Biochemist: The target is a PRC-barrel domain-containing protein, with this sequence: MRFCDLTEKEVINVCDCKCLGNVHDLDIDECDGTIRALIVPGPGKWFGCFCREFELFIPWCKIVRIGPDIILVDIDEKEAKHKV

The starting minibinder is: GPNPGDNLFTGYYRIRAKDKGGEKELRAVAVLKKDGSMPLYLSAPKNDELAKRIWKRLLKQTPKIVKEIKKNLDKKKFEMEVDGIKLKFKRLN

The two are predicted to dock like this:
Amino acid sequence: MRFCDLTEKEVINVCDCKCLGNVHDLDIDECDGTIRALIVPGPGKWFGCFCREFELFIPWCKIVRIGPDIILVDIDEKEAKHKV
Amino acid sequence: GPNPGDNLFTGYYRIRAKDKGGEKELRAVAVLKKDGSMPLYLSAPKNDELAKRIWKRLLKQTPKIVKEIKKNLDKKKFEMEVDGIKLKFKRLN
């Protein structure tokens, strides 16, 4: 699986069945090369926006399934928000 | 990883659920596994008491809902009725 394949999938949170958007980045552990988290951009401060306030940090262990067109995750959206 | 290759189908649904109290929109995710089981995740809008009451009733009907989804894997739209609640499904994926 390539990173571009991940970015094509919608991320859905199973706790509220909310579409969180698409993966745009990965957090990688430099020591061992493992993926620590999927990074999903938060909403911009303006519509579609030139400045993002937050991103969603989704730990790899919170992924329920990676399907052909959907990534299911089980997160608390408030805890997953990280300032950019 | 978290996908062992046992996933045959994932459906993300908008469900319009109507009973005597009105019509509400719910969301669902259904996952068909190779063993024939289908976990169903069902959610209602936050802070909506009618939607929450419909949601609680539909949770009790999960086996019937799963059975109907399995009959309609090839369709983006279908309907069913359960416990006096009319359900209109639209698959968003």
């Amino acid at each position: 699986m390539r990173f571009c394949d991940l970015t094509e999938k919608e991320v859905i949170n199973v706790c509220d069945c909310k579409c969180l958007g698409n993966v745009h980045d990965l957090d990688i552990d430099e020591c061992d090369g493992t993926i620590r988290a999927l990074i999903v951009p938060g909403p911009g401060k303006w519509f579609g926006c030139f400045c993002r306030e937050f991103e969603l940090f989704i730990p790899w262990c919170k992924i329920v399934r990676i399907g052909p067109d959907i990534i299911l995750v089980d997160i608390d959206e408030k805890e997953a928000k990280h300032k950019v | 990883g978290p996908n062992p290759g046992d996933n045959l189908f994932t459906g993300y649904y908008r469900i319009r659920a109507k009973d005597k109290g009105g019509e509400k929109e719910l969301r669902a995710v259904a996952v068909l596994k190779k063993d024939g089981s289908m976990p169903l995740y069902l959610s209602a809008p936050k802070n909506d008491e009618l939607a929450k009451r419909i949601w609680k009733r539909l949770l009790k009907q999960t086996p019937k809902i799963v059975k109907e989804i399995k009959k309609n894997l090839d369709k983006k739209k279908f309907e069913m009725e359960v416990d006096g609640i009319k359900l209109k499904f639209k698959r968003l994926n």

Structural biologist: All structures and binding changes here are computed, and none has been confirmed by measurement.

Biochemist: Binder Tyr12 rests against target Ile12 and Cys17 and hydrogen-bonds to the Cys17 backbone. Is p.Tyr12Leu enhancing, neutral or detrimental?

Structural biologist: Strongly detrimental, by prediction. The mutant has no convincing bound arrangement, probably because leucine lacks both the ring's reach and the hydroxyl.

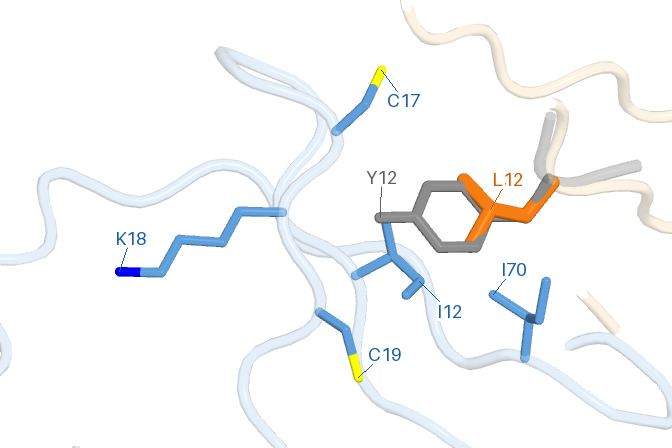
The p.Tyr12Leu swap near target Ile12 and Cys17, with the old side chain gray, the new one orange and target residues blue. In every panel, a dashed line is a polar contact in that particular model; the text counts only contacts that most of the models share.

Biochemist: Binder Lys33, in a loop, holds a positive charge near target Arg65. How does p.Lys33Trp rank against the start?

Structural biologist: Below it in predicted binding. Tryptophan lies against that arginine, which loses its salt bridge to binder Asp6. The bulky ring may cost more than removing the repulsion gains.

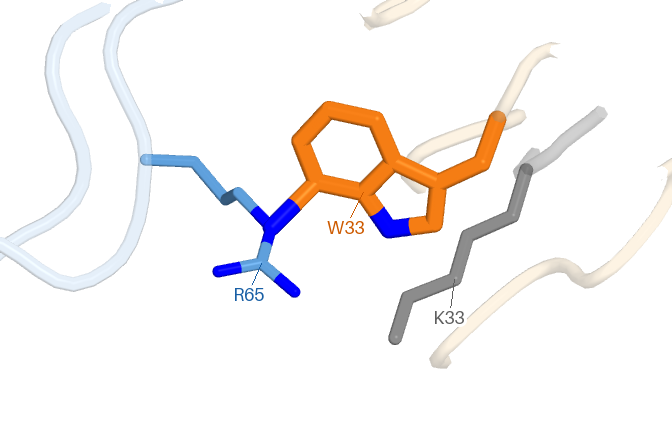
The p.Lys33Trp swap beside target Arg65.

Biochemist: Binder Asp6 makes that salt bridge from the N-terminal loop. If built, would p.Asp6Gly beat the start?

Structural biologist: Probably not; it is predicted to fall far short and cannot be placed reliably on the target. The missing bridge could matter, or glycine could make the loop too flexible.

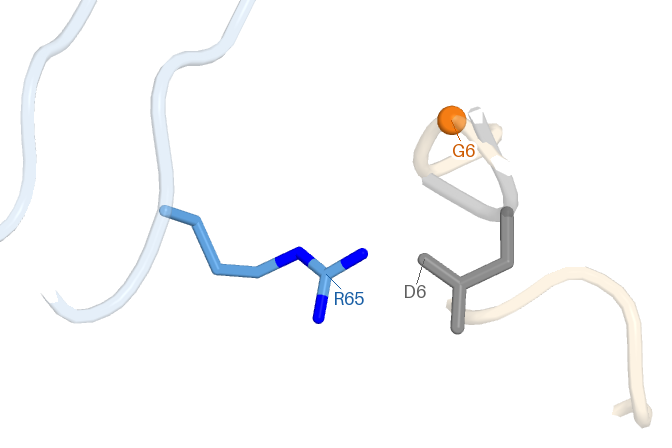
The p.Asp6Gly mutant laid onto the earlier design's pose, near target Arg65.

Biochemist: Is p.Asp6Asn, which removes the bridging charge but keeps the shape, tolerated without loss of affinity?

Structural biologist: Yes, predicted affinity is about unchanged, though asparagine makes no lasting target contact. The bridge therefore looks dispensable, leaving flexibility as the likelier problem with glycine.

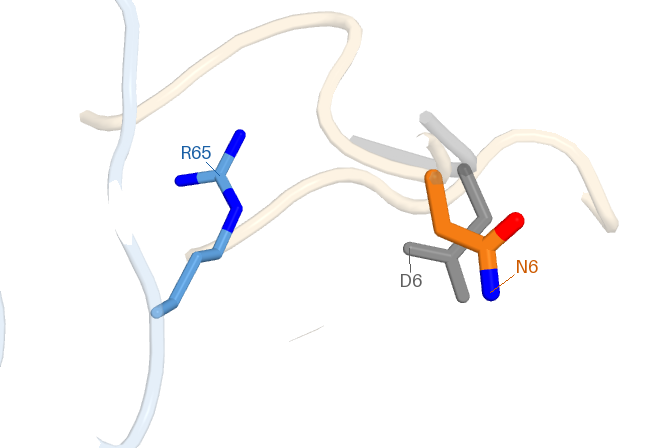
The p.Asp6Asn swap beside target Arg65.

Biochemist: Next door, binder Asn7 only grazes target Arg65 and Gly67. How would you classify p.Asn7Pro?

Structural biologist: Neutral, by prediction. Proline settles against target Gly67 and binder Asn3 meets target Arg65, but binder Pro2 leaves target Ile66 and the Asp6 bridge goes. Gains and losses seem to cancel.

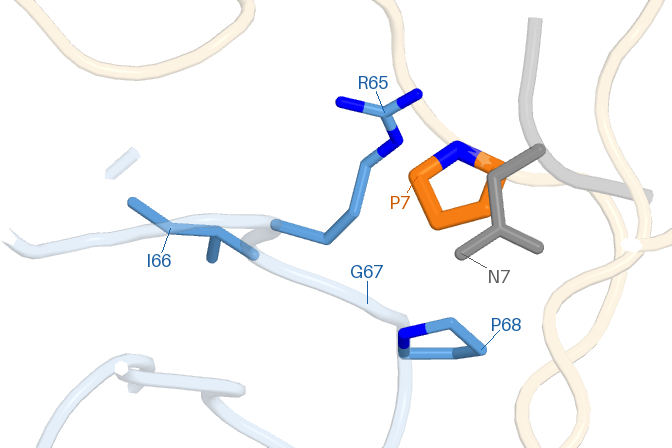
The p.Asn7Pro swap near target Arg65, Ile66 and Gly67.

Biochemist: Binder Pro2 nestles against target Trp60, Ile63 and Ile66. Where does p.Pro2Ser rank?

Structural biologist: Far below the start in predicted binding, with no dependable docking. A flexible, polar serine presumably suits that hydrophobic patch less than a rigid, nonpolar ring does.

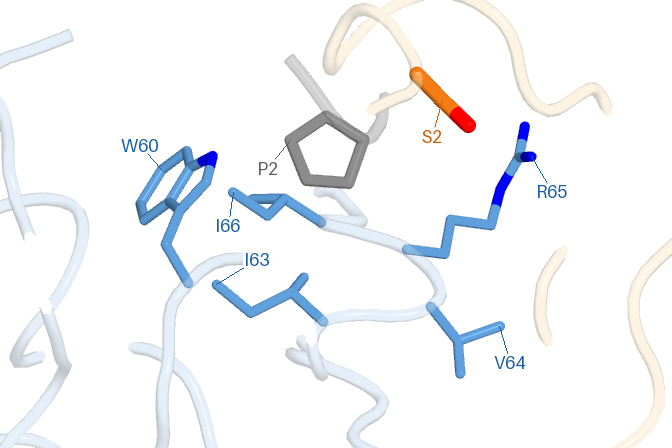
The p.Pro2Ser swap near target Trp60, Ile63 and Ile66.

Biochemist: Back to binder Lys33 and its like-charged neighbor, target Arg65. Would p.Lys33Glu beat the start?

Structural biologist: Most likely, yes. In the model, glutamate forms a salt bridge with that arginine, apparently turning repulsion into attraction. Binder Asp6 gives up its own bridge and binder Pro2 loses target Ile66, yet this becomes the best design so far, and Glu33 is carried forward.

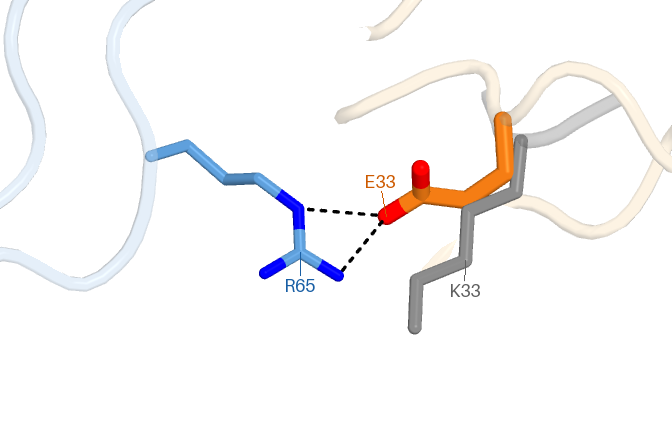
The p.Lys33Glu swap beside target Arg65.

Biochemist: Ser43, on the binder's third strand, fits against target Asp16 and Cys17 and hydrogen-bonds to the Asp16 backbone. Is p.Ser43Met tolerated?

Structural biologist: No, predicted affinity falls steeply, and no trustworthy complex emerges. Methionine cannot replace the hydroxyl's bond and is probably too long for such a close approach.

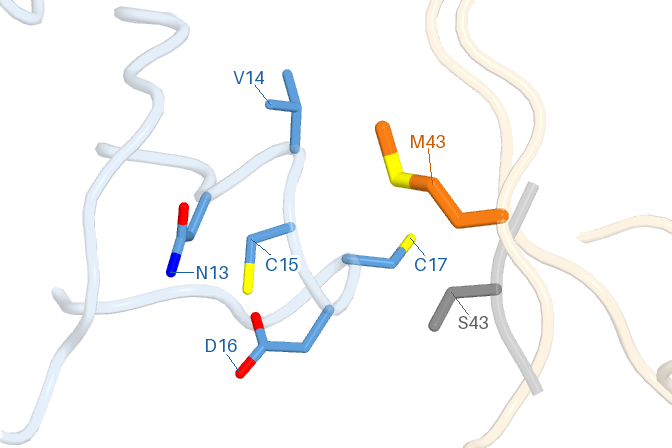
The p.Ser43Met swap near target Asp16 and Cys17.

Biochemist: With Glu33 present, binder Asp6 has no consistent partner on the target. Does p.Asp6Leu help, hurt or do neither?

Structural biologist: Neither, by prediction, so it is not kept here. Leucine reaches target Ile66 and binder Pro4 meets target Trp60, but these contacts don't explain why nothing improves.

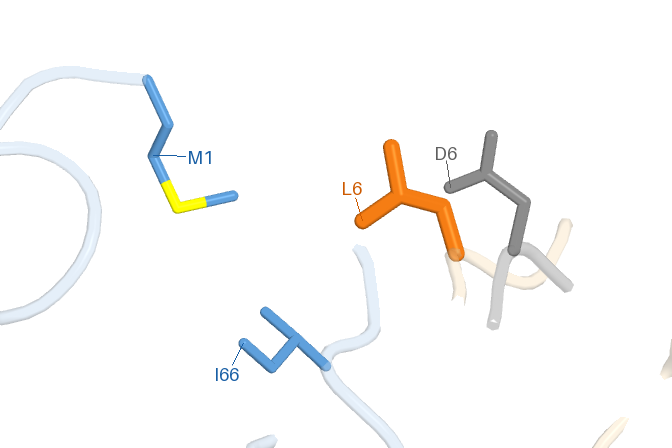
The p.Asp6Leu swap near target Met1 and Ile66.

Biochemist: Tyr41, on the binder's third strand, leans on target Val14. How does p.Tyr41Phe rank?

Structural biologist: About level with the best design so far in predicted binding. Phenylalanine keeps the same contact, suggesting that the hydroxyl adds little. Tyrosine stays.

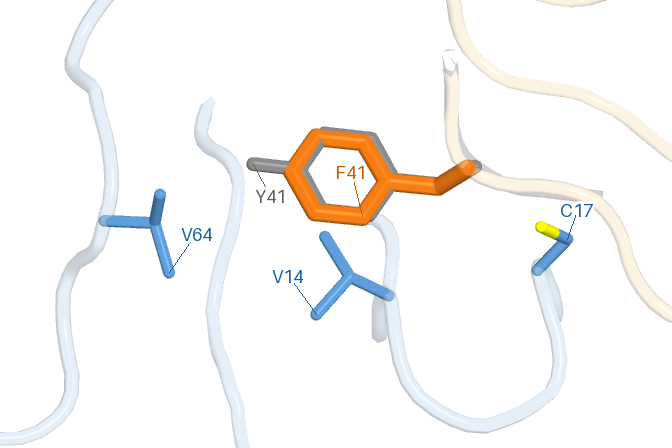
The p.Tyr41Phe swap near target Val14, Cys17 and Val64.

Biochemist: The binder's C-terminal Asn93 hydrogen-bonds to target Asp69 and touches target Ile70. Would p.Asn93His bind better?

Structural biologist: Probably not; it is expected to fall short. Histidine only brushes target Glu10 and Asp69, so its ring seems unable to reproduce the amide's bonding geometry.

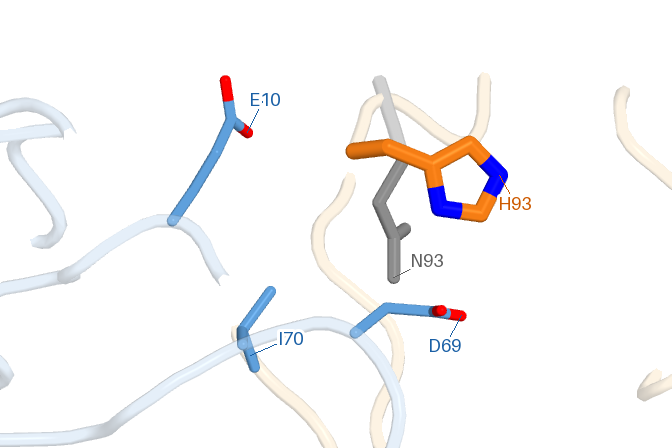
The p.Asn93His swap near target Glu10, Asp69 and Ile70.

Biochemist: Binder Tyr12 now covers target Ile12, Cys17 and Cys19, hydrogen-bonding to both cysteine backbones. Is p.Tyr12Leu tolerated in the Glu33 background?

Structural biologist: No, predicted affinity drops, though this time the mutant docks. Leucine retains only target Ile12, while binder Val29 picks up target Cys17. Hydrophobic contact alone apparently cannot replace a ring that also delivers a hydroxyl to the target's backbone.

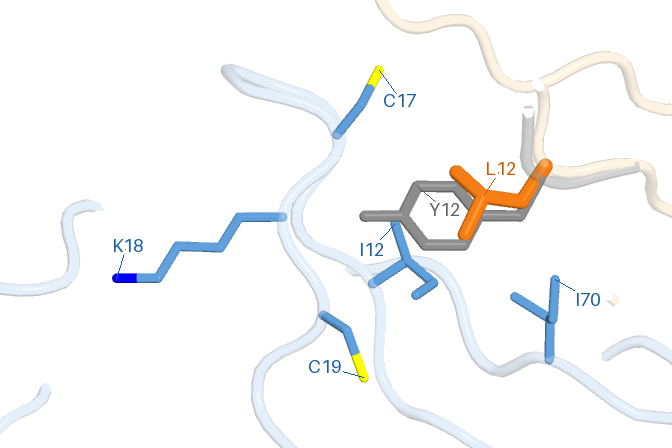
The p.Tyr12Leu swap near target Ile12, Cys17 and Cys19.

Biochemist: Binder Ser43 still bonds to the backbone of target Asp16. How would you classify p.Ser43Tyr, which offers a hydroxyl on a larger frame?

Structural biologist: Strongly detrimental in the prediction, with no credible binding mode. Tyrosine's hydroxyl sits much farther from the main chain. Together with methionine, this suggests there is room only for something small.

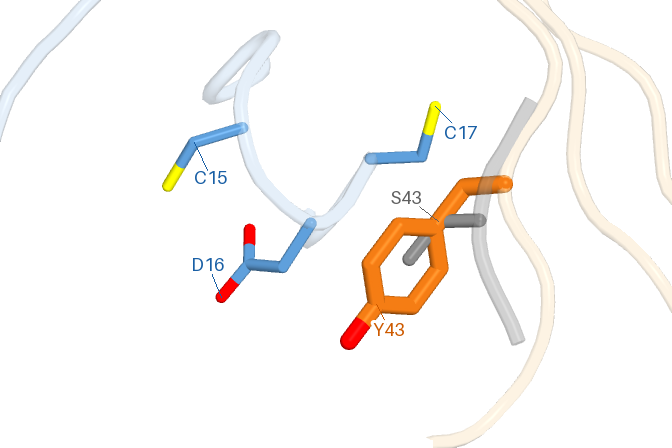
The p.Ser43Tyr swap near target Cys15, Asp16 and Cys17.

Biochemist: Where does p.Tyr41Met rank, exchanging the binder's ring on target Val14 for a flexible chain?

Structural biologist: Below the best design so far in computed binding. Methionine just skims target Val14 and Cys17, although binder Val29 gains contact with that cysteine. Since phenylalanine is tolerated, the flat aromatic surface is probably what counts.

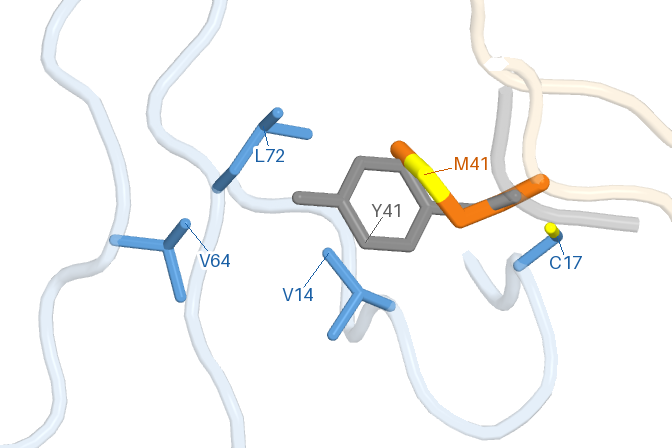
The p.Tyr41Met swap near target Val14 and Cys17.

Biochemist: Binder Asn7 makes only glancing contact along target Arg65 to Pro68. If built, would p.Asn7Ala beat the best design so far?

Structural biologist: Most likely, yes, so Ala7 is kept. Its backbone is modelled hydrogen-bonding to that of target Ile66. Binder Gly5 also gains a backbone hydrogen bond to target Arg65, while binder Pro4 and Thr10 meet target Trp60 and Gly67, respectively. A small side chain may let the main chains draw together; proline, with no backbone NH, would be less suited to such pairing.

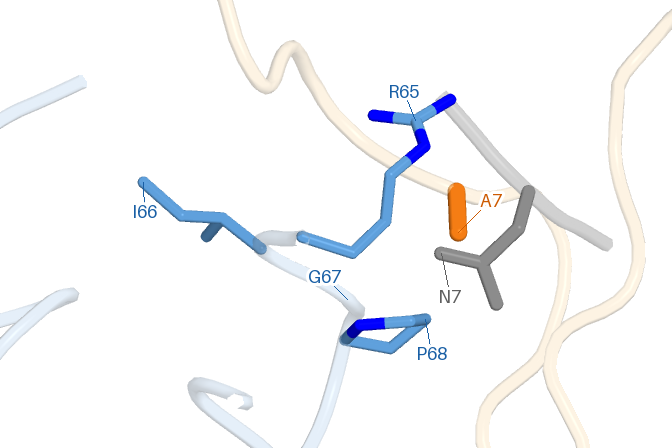
The p.Asn7Ala swap along target Arg65, Ile66, Gly67 and Pro68.

Biochemist: Leu8, on the binder's first strand, scarcely reaches target Pro68. Is p.Leu8Val tolerated?

Structural biologist: Yes, with predicted affinity about the same. Valine's contact is equally faint, so this side chain probably contributes little to the interface. Leucine stays.

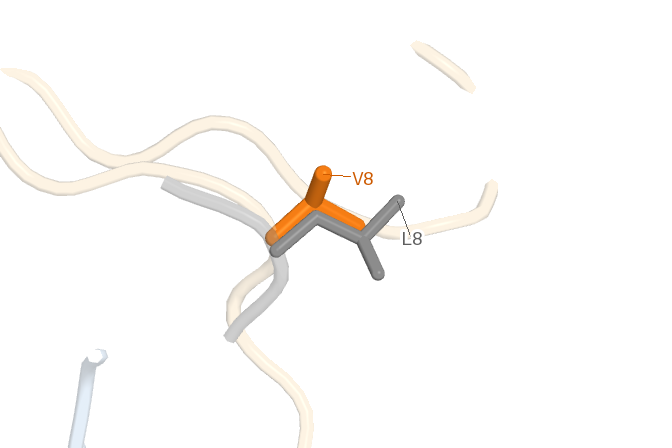
The p.Leu8Val swap, with no target residue close enough to draw.

Biochemist: With Ala7 beside it, binder Asp6 lightly brushes target Met1, Arg65 and Ile66. Is p.Asp6Leu enhancing, neutral or detrimental here?

Structural biologist: Enhancing, by prediction, and it joins the best design so far. Leucine presses against target Ile66, although binder Pro4 loses its contacts with target Trp60, Ile63 and Arg65. The same swap is neutral beside Asn7, so Ala7 may hold the loop where the hydrophobic contact pays off.

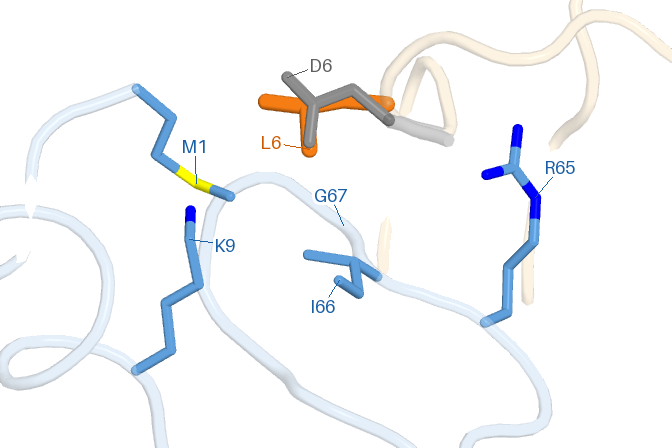
The p.Asp6Leu swap near target Met1, Arg65 and Ile66.

Biochemist: Leu42, on the binder's third strand, has marginal contact with target Cys17. How does p.Leu42Ala rank?

Structural biologist: About level in predicted binding, and it is not kept. Alanine remains at the fringe of that cysteine, while binder Tyr41 gains target Val64. Strand side chains alternate faces, so this one probably points mostly away from the target.

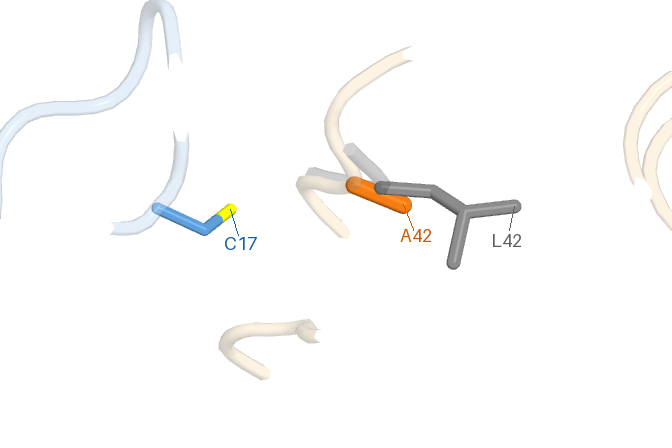
The p.Leu42Ala swap near target Cys17.

Biochemist: Thr10, on the binder's first strand, sits against target Gly67, Pro68 and Ile70 and hydrogen-bonds to the backbone of target Asp69. Would p.Thr10Phe bind better?

Structural biologist: Probably not; it is predicted to fall short. The ring spreads over target Arg65, Ile66, Gly67, Ile70 and Leu72, but the hydroxyl's bond is gone. The binder's N-terminal loop trades some contacts for others, and its Tyr12 loses target Cys19. More hydrophobic surface apparently does not repay the lost polar fit.

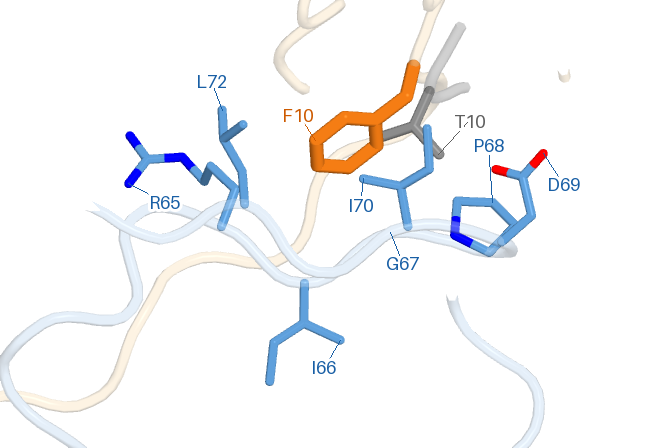
The p.Thr10Phe swap near target Gly67, Asp69, Ile70 and Leu72.

Biochemist: Which design comes out best overall?

Structural biologist: The mutant p.Asp6Leu + p.Asn7Ala + p.Lys33Glu, predicted to bind far better than the start. Its sequence is: GPNPGLALFTGYYRIRAKDKGGEKELRAVAVLEKDGSMPLYLSAPKNDELAKRIWKRLLKQTPKIVKEIKKNLDKKKFEMEVDGIKLKFKRLN

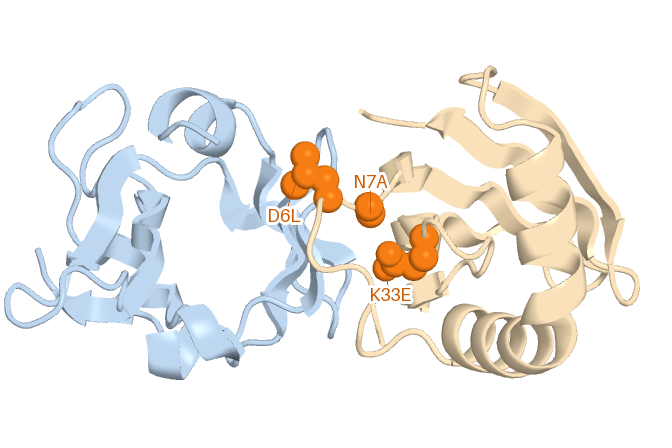
The whole final complex, with the target pale blue, the binder pale orange and side chains that differ from the start as orange spheres.

Biochemist: So what does this target want from a binder?

Structural biologist: The predictions favor a binder loop lying along target Arg65 and Ile66, with a small Ala7 allowing backbone pairing and, in its company, a hydrophobic Leu6. They also favor an acidic residue at binder position 33, facing that arginine.

On the binder's strands, they favor tyrosine at 12 against target Ile12, Cys17 and Cys19, and an aromatic ring at 41 over target Val14. Small hydroxyl side chains at binder positions 10 and 43 suit the backbones of target Asp69 and Asp16, respectively, and binder Asn93 adds another hydrogen bond to target Asp69.

In the binder, they argue against bulk at 10 or 43, lysine or tryptophan at 33, histidine at 93, and losing the rings at 12 or 41. Glycine at 6 and serine at 2 are also best avoided, though both are assessed only in the starting design.